# Recognition of an M48 metallopeptidase by a helical minibinder

The surface that the binder covered on its target, an M48 family metallopeptidase from unclassified Butyrivibrio, was a largely nonpolar patch of helices bordered by loops bearing acidic residues. Two helices of the 66-residue minibinder lay across it. All structures and binding effects were computed rather than measured, and may be mistaken.

Target sequence: MEKVVLRKDYSDTSRQAYSEEELMQIMSEARDKLPRIVSRHARSMGIDYEKVLVKSQRTRWGSCSDRGNISLNCLLVQVPSFVRKYVIIHELAHRIEMNHSTAFWHLVSSEMPDYRRAIEWLDTNGEEMIDRLG

Starting binder: MSEEELRKLVREYYAPMFLRQLLKVLEVHGKKMSPEEIEKLVKEFLESFEERVKRIVGELKYNLSQ

Computed backbone of the complex, before any changes:
């Protein structure tokens, strides 16, 4: 009875890919906002980096190159602020610890003690969001 | 990158950054660490710093071979 009335169909879900116009707007907002947010967290952590690159990758939320380029998914402007903070400090921590060692997690927790909340959010919601990049 | 630039980069940029981070972790977490945990932390930081320097040296050697 309930399923007959409510199809729970996917017409109103977020599974549809973003249009070109939508992606352009998201990229524009991310390029405007993310570099300043990275600068703020880097200053707080005492970690230096080269520059911020905004990407629309379907495979990851961020990465950190050996040269210090911090690559961030443009969808970070649409996640909760504590999730955005976590991804950014995670990539900044890779300036020091290249692997997810005990030292790496001590770096992250020294800046964000409650970082596990962000991991849980990403485990629950992250894949569906990234799938909309195409 | 030249050898002079490498020495300056390690001395002025990377070494201070790594030391600053080790000191910060010890300040925030050190009171709750056992001696064994402190020893492991220091080892991990030193290994990470060594790996960073190895990558920079490797980049210098690769560029010279081009």
């Amino acid at each position: 009875m309930e399923k007959v009335v409510l199809r729970k169909d996917y017409s109103d879900t977020s599974r549809q890919a973003y249009s070109e116009e939508e992606l352009m707007q998201i990229m524009s907002e991310a390029r405007d906002k993310l570099p300043r947010i990275v600068s703020r967290h880097a200053r707080s952590m005492g970690i230096d980096y080269e520059k911020v690159l905004v990407k629309s990758q379907r495979t990851r939320w961020g990465s950190c190159s050996d040269r210090g380029n911090i690559s961030l998914n443009c969808l970070l402007v649409q996640v909760p602020s504590f999730v955005r903070k976590y991804v950014i400090i995670h990539e900044l921590a890779h300036r020091i610890e290249m692997n997810h060692s005990t030292a790496f997690w001590h770096l992250v927790s020294s800046e964000m003690p409650d970082y596990r909340r962000a991991i849980e959010w990403l485990d629950t919601n992250g894949e569906e969001m990234i799938d909309r990049l195409g | 990158m030249s050898e002079e630039e490498l020495r300056k980069l390690v001395r002025e940029y990377y070494a201070p950054m790594f030391l600053r981070q080790l000191l910060k972790v010890l300040e925030v977490h050190g009171k709750k660490m056992s001696p064994e945990e402190i020893e492991k932390l220091v080892k991990e930081f030193l290994e990470s710093f060594e790996e960073r320097v190895k990558r920079i040296v490797g980049e210098l050697k690769y560029n010279l071979s081009q």

Each mutant carried two script-chosen binder mutations and was compared with the parent sequence, the best design up to that point.

## The acidic rim and its neighbours

The first mutant combined Glu44→Thr and Arg55→Asp. Glu44 had rested against target Ala103 and hydrogen-bonded to its backbone, while Arg55 had touched target Met98 and formed a salt bridge with target Asp66. Placed in the parent sequence, the pair shifted predicted binding very unfavorably. No reliable binding arrangement emerged, possibly in part because the new aspartate repelled Asp66.

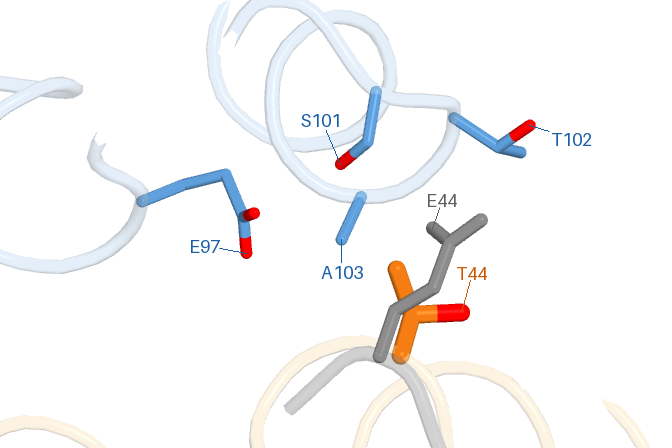
Glu44→Thr near target Glu97 and Ala103, with the old side chain gray, the new one orange and target residues blue. Here and below, any dashes link polar atoms that lie close in one sampled model; the discussion ignores those that don't recur across predictions.

Lys24→His and Arg55→Lys changed the same arginine and a lysine that had bonded to the target's Glu111 and Ser44 backbone. With these mutations, the binder was predicted to grip far worse. Lys55 kept the arginine's contacts, but His24 only grazed target Ser110, suggesting that position 24 was the costlier change.

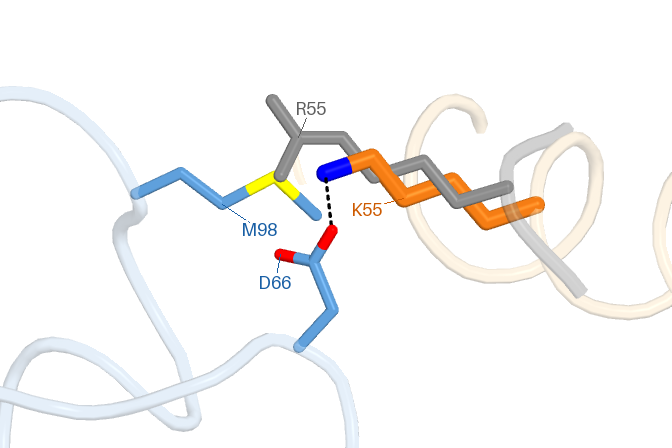
Arg55→Lys beside target Asp66 and Met98.

Met17→Gln and Glu44→Arg replaced a methionine lying against target Ile47, Asp48 and Ile96, and the glutamate at target Ala103. Modelled binding was severely impaired. Arg44 paired with target Glu97, but the binder moved and Gln17 merely brushed target Glu50. The new salt bridge apparently could not replace the lost packing.

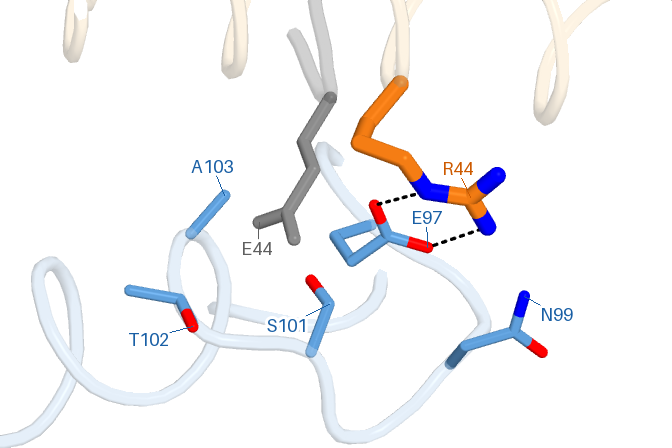
Glu44→Arg near target Glu97 and Ala103.

Arg52→Glu and Arg55→Met replaced both arginines that had engaged target Asp66 and Met98. As a result, predicted affinity decreased sharply. The binder could not be placed with confidence, plausibly because an acid now stood where two positive charges had complemented the acidic loop.

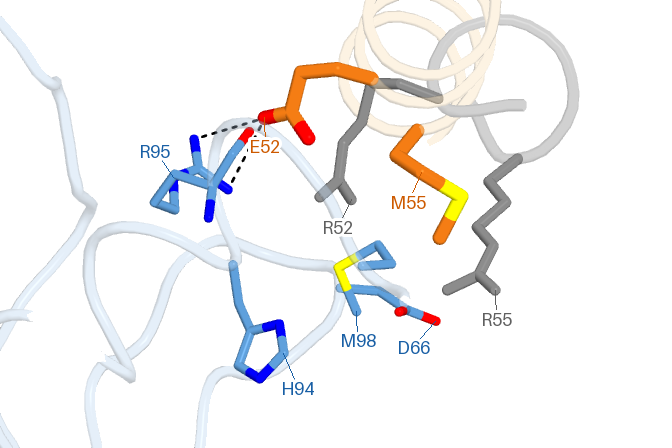
Arg52→Glu and Arg55→Met near target Asp66, Arg95 and Met98.

Met33→Arg and Glu44→Tyr altered residues that had touched target His106 and Ala103, respectively. Against the parent sequence, this mutant ranked far lower for predicted binding. Its docking was too uncertain for contacts to explain why.

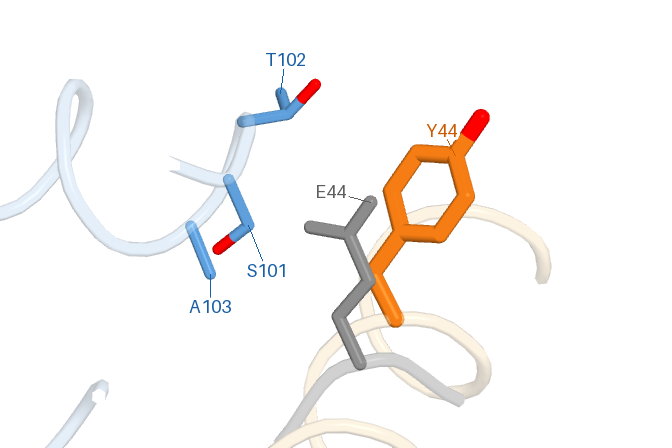
Glu44→Tyr beside target Ser101, Thr102 and Ala103.

Arg20→Met came with Glu59→Pro. Arg20 had bonded to the target's Asp48 and Gly46 backbone, whereas Glu59 had no lasting partner. The pair shifted computed binding strongly for the worse. Met20 lay against Gly46 without either polar bond, and binder Arg52 lost its salt bridge. Proline may also have disturbed the second helix.

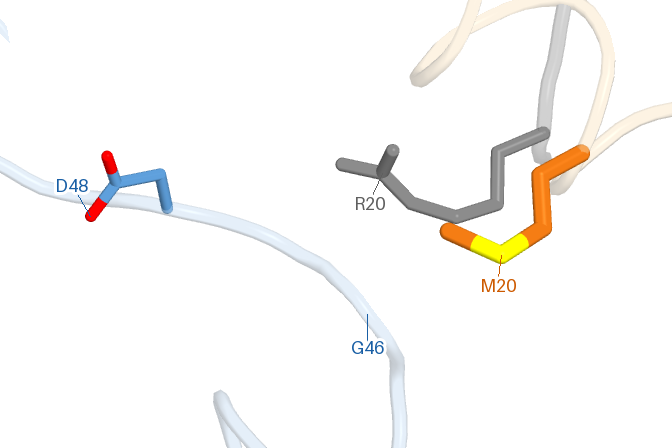
Arg20→Met beside target Gly46 and Asp48.

## The binder's paired helices

His29→Asn and Phe49→Ala changed a histidine that had packed and hydrogen-bonded against target His106 and Ser109, and a phenylalanine without a steady target contact. This binder was expected to grip worse. Asn29 still hydrogen-bonded to both residues but lost the packing, and removing Phe49 may have loosened the binder's own core.

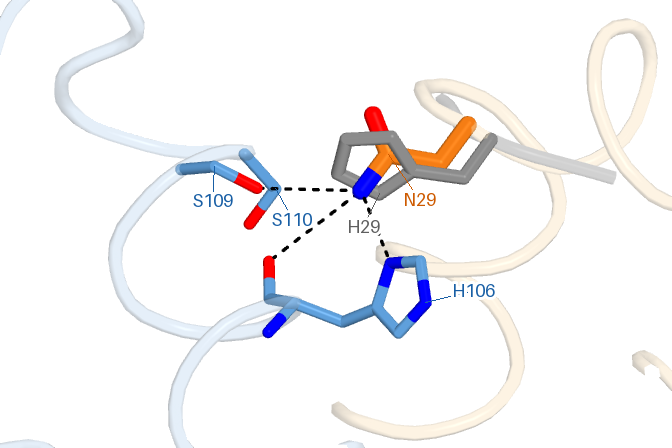
His29→Asn beside target His106, Ser109 and Ser110.

Arg20→Lys and Arg55→Asn replaced the salt-bridge partners of target Asp48 and Asp66. Predicted binding was impaired. Both new side chains only skimmed the target. Since lysine kept the charge, arginine's reach and hydrogen-bonding geometry probably mattered at position 20.

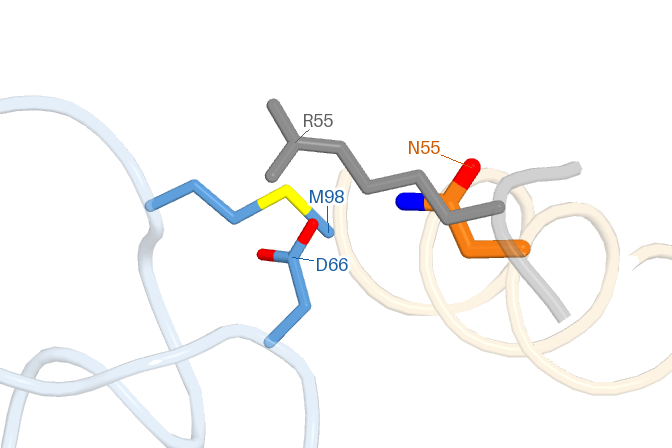
Arg55→Asn beside target Asp66 and Met98.

Phe45→His accompanied Ser48→Arg. Phe45 had nestled among target Ile96, Ala103 and Leu107, and Ser48 had hydrogen-bonded to target Glu97. Computed affinity fell steeply, and no dependable complex was found. A polar ring likely suited the nonpolar patch poorly, and arginine may have crowded its edge.

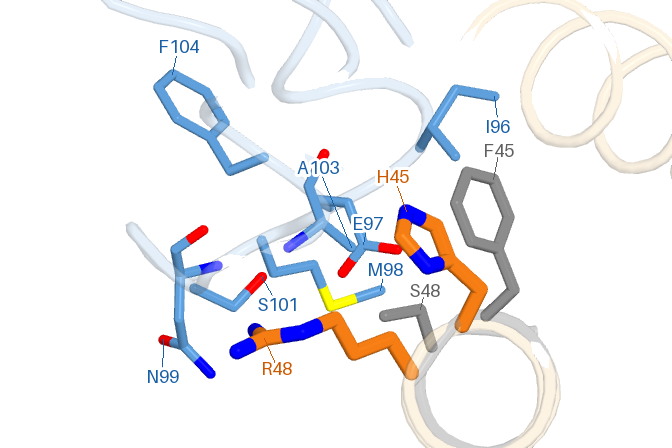
Phe45→His and Ser48→Arg, overlaid on the parent's pose, near target Ile96, Glu97 and Ala103.

Leu41→Ile and Ser48→Gln changed residues that had met target Ala103 and Glu97, respectively. The mutant ranked far below the parent sequence for predicted binding. Both replacements touched more of the target, but binder Arg52 lost its hold on target Asp66 and Met98. Gln48, now against Met98, may have displaced it.

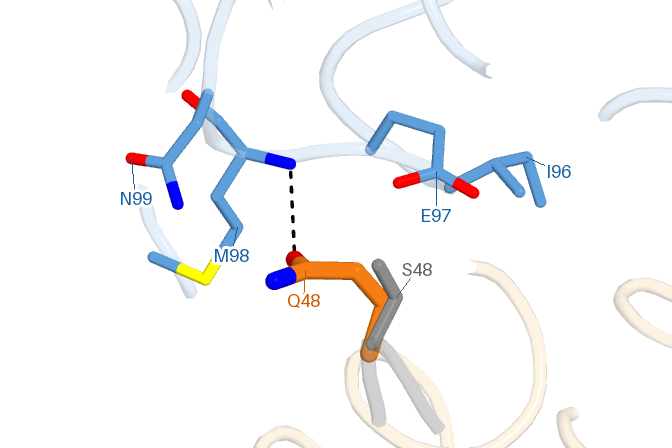
Ser48→Gln beside target Glu97 and Met98.

Phe18→Glu and Arg20→Leu replaced a ring resting on target Ile96 and the arginine paired with target Asp48. Together they shifted modelled binding very unfavorably, leaving the binder's position unresolved. Charge beside a nonpolar residue and hydrocarbon beside an acid were both plausible mismatches.

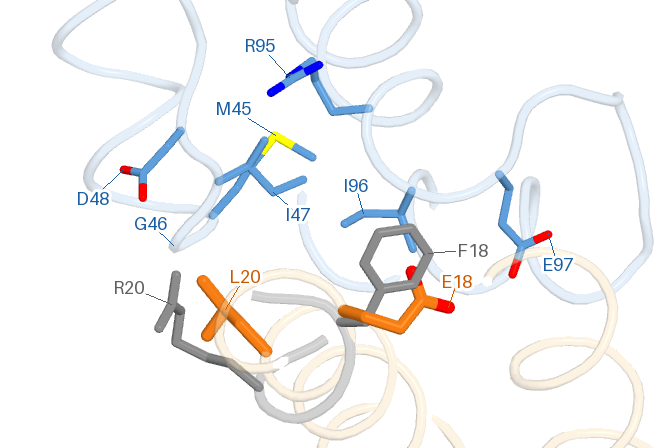
Phe18→Glu and Arg20→Leu, overlaid on the parent's pose, near target Gly46, Asp48 and Ile96.

Glu59→Gln and Leu60→Ile lay late in the second helix, where neither original residue had consistently touched the target. With them, the binder was predicted to grip better, and this mutant became the parent sequence. Gln59 brushed target Arg67, Ile60 found no steady partner, and binder Tyr13 lost its contacts. These changes did not explain the gain, although removing negative charge near target Asp66 may have helped.

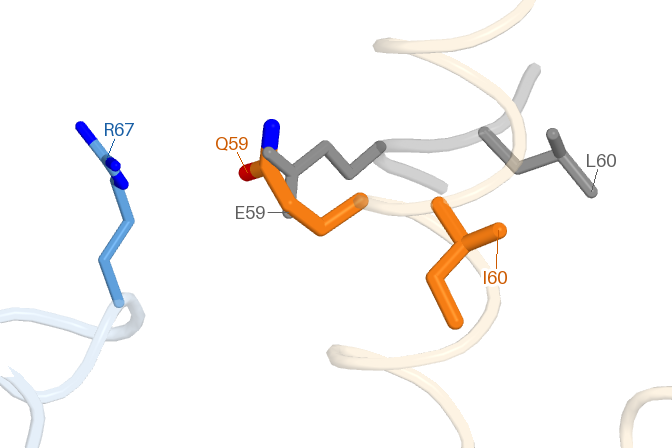
Glu59→Gln and Leu60→Ile with target Arg67.

## The nonpolar centre and its margins

Val25→Leu and Phe45→Met changed a valine against target His106 and Leu107 and the ring against target Ile96 and Ala103. Relative to the new parent sequence, predicted binding was greatly impaired. Leu25 kept the valine's partners, but Met45 and binder Phe18 both lacked contact with Ile96, suggesting that aromatic cover there mattered.

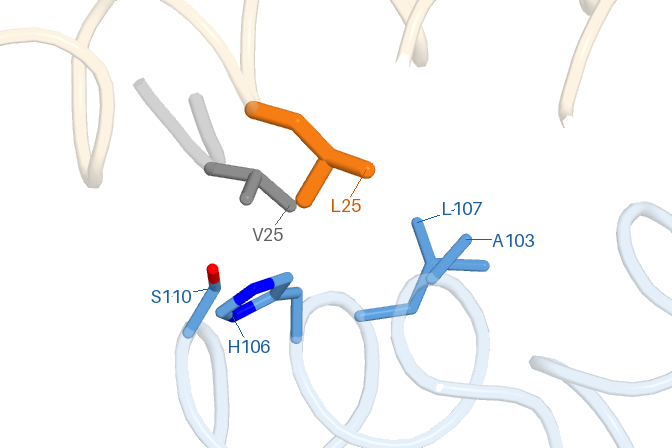
Val25→Leu beside target His106 and Leu107.

Gln21→Trp was paired with Arg52→Tyr. Gln21 had touched the target's Ile47, Ile96, Leu107 and Met45 backbone, while Arg52 had held its Asp66, Met98 and nearby backbone. Expected affinity decreased markedly, with no trustworthy placement. Tryptophan may have been too bulky, and tyrosine could not supply the salt bridge.

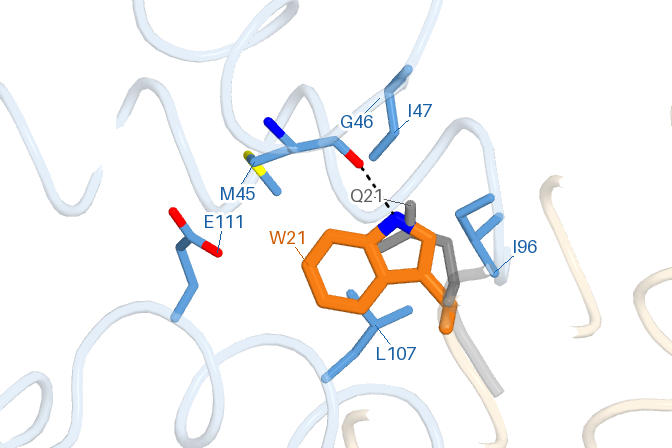
Gln21→Trp among target Met45, Ile47, Ile96 and Leu107.

Glu44→Ala and Phe45→Glu replaced neighbours that had both rested on target Ala103. Compared with the parent sequence, the mutant ranked far lower for computed binding. No clear docking emerged, and burying a carboxylate in place of the ring was a likely penalty.

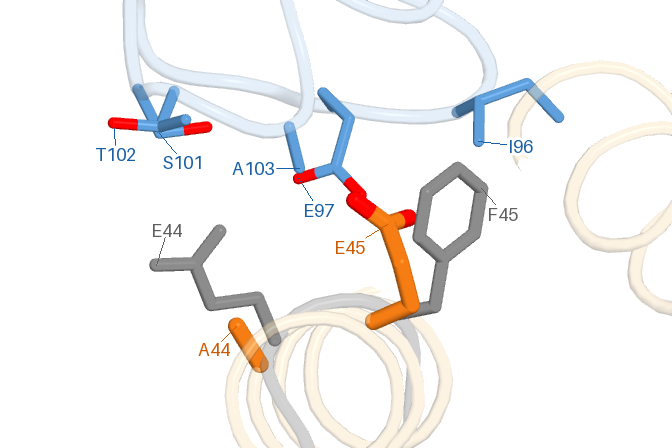
Glu44→Ala and Phe45→Glu, overlaid on the parent's pose, near target Ile96 and Ala103.

Tyr14→Phe and Glu44→Met altered a tyrosine that had grazed target Asp48 and the glutamate bonded to target Ala103. They moved predicted binding far in the unfavorable direction. The complex was uncertain, but methionine would be a poor substitute for a carboxylate accepting a backbone hydrogen bond.

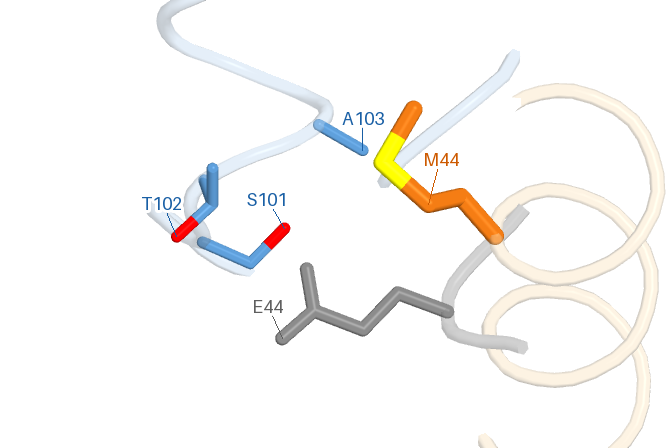
Glu44→Met beside target Ser101, Thr102 and Ala103.

Val25→Leu returned with Glu44→Pro, changing the contacts with target His106, Leu107 and Ala103. This binder was modelled to grip far worse and had no well-defined position. Proline could not make the glutamate's hydrogen bond and may have distorted the helix.

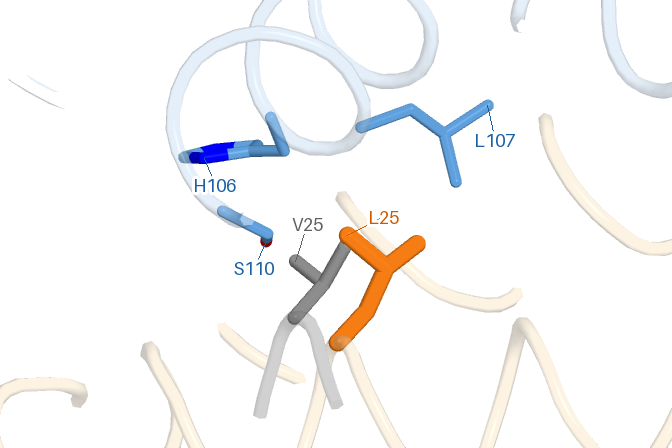
Val25→Leu near target His106, Leu107 and Ser110.

Glu44→Tyr and Phe45→Leu again replaced the pair covering target Ala103. Computed binding was heavily impaired, and no contacts could be assigned reliably. Keeping position 45 nonpolar was apparently not enough once both its ring and the neighbouring carboxylate were gone.

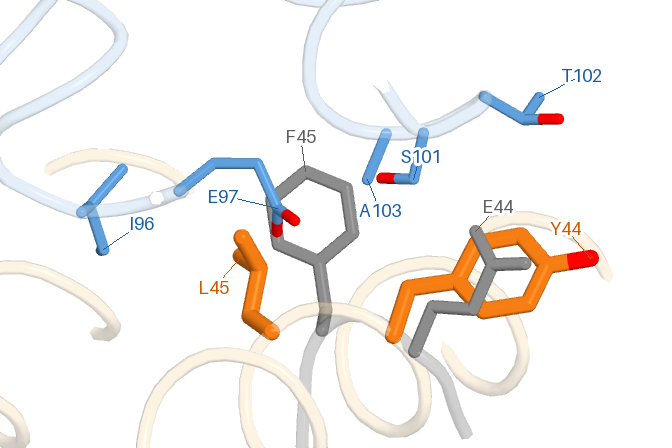
Glu44→Tyr and Phe45→Leu near target Ile96 and Ala103.

Gln21→Ala and His29→Leu replaced the glutamine that reached across the nonpolar patch to the target's Met45 backbone and the histidine bonded to target His106 and Ser109. As a result, predicted affinity increased, and both mutations were kept. Ala21 sat against target Ile96, Leu29 lay on target His106 and Ser110, and binder Arg20 regained its bonds to target Gly46 and Asp48. Burying fewer polar groups may have outweighed the lost hydrogen bonds, although neither mutation was tested alone.

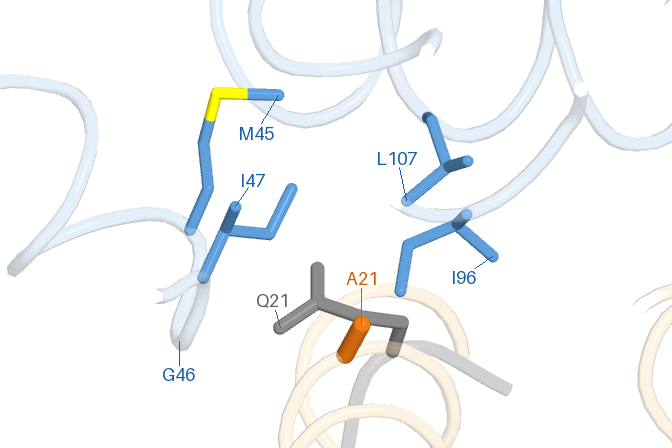
Gln21→Ala near target Met45, Ile47, Ile96 and Leu107.

## The interface as a whole

The best design overall carried Gln21→Ala, His29→Leu, Glu59→Gln and Leu60→Ile, and ranked far above the starting binder for predicted binding.

Final binder: MSEEELRKLVREYYAPMFLRALLKVLEVLGKKMSPEEIEKLVKEFLESFEERVKRIVGQIKYNLSQ

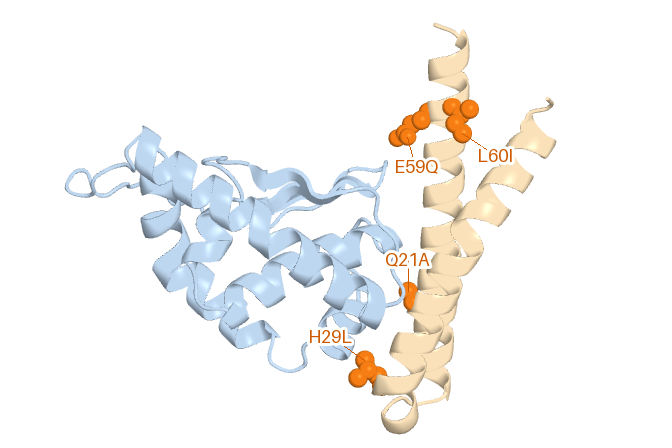
The final complex, with the target pale blue, the binder pale orange and side chains that differ from the start as orange spheres.

In this confidently modelled interface, the predictions favored a nonpolar centre: binder Met17, Phe18, Ala21 and Phe45 around target Ile96, and binder Val25, Leu29 and Leu41 against target His106. They preferred a small residue at position 21 together with leucine at 29, and neutral glutamine at 59 together with isoleucine at 60. In the final complex, Gln59 hydrogen-bonded to target Asp66.

At the rim, they favored binder Arg20 facing target Asp48, binder Arg52 and Arg55 facing target Asp66, a small hydrogen-bonding serine at 48 for target Glu97, and glutamate at 44 for the backbone of target Ala103. Although paired mutations left individual contributions uncertain, the predictions argued against replacing Glu44 or Phe45, giving up the rim arginines, enlarging position 21 or 48, or putting polar side chains at positions 17 and 18.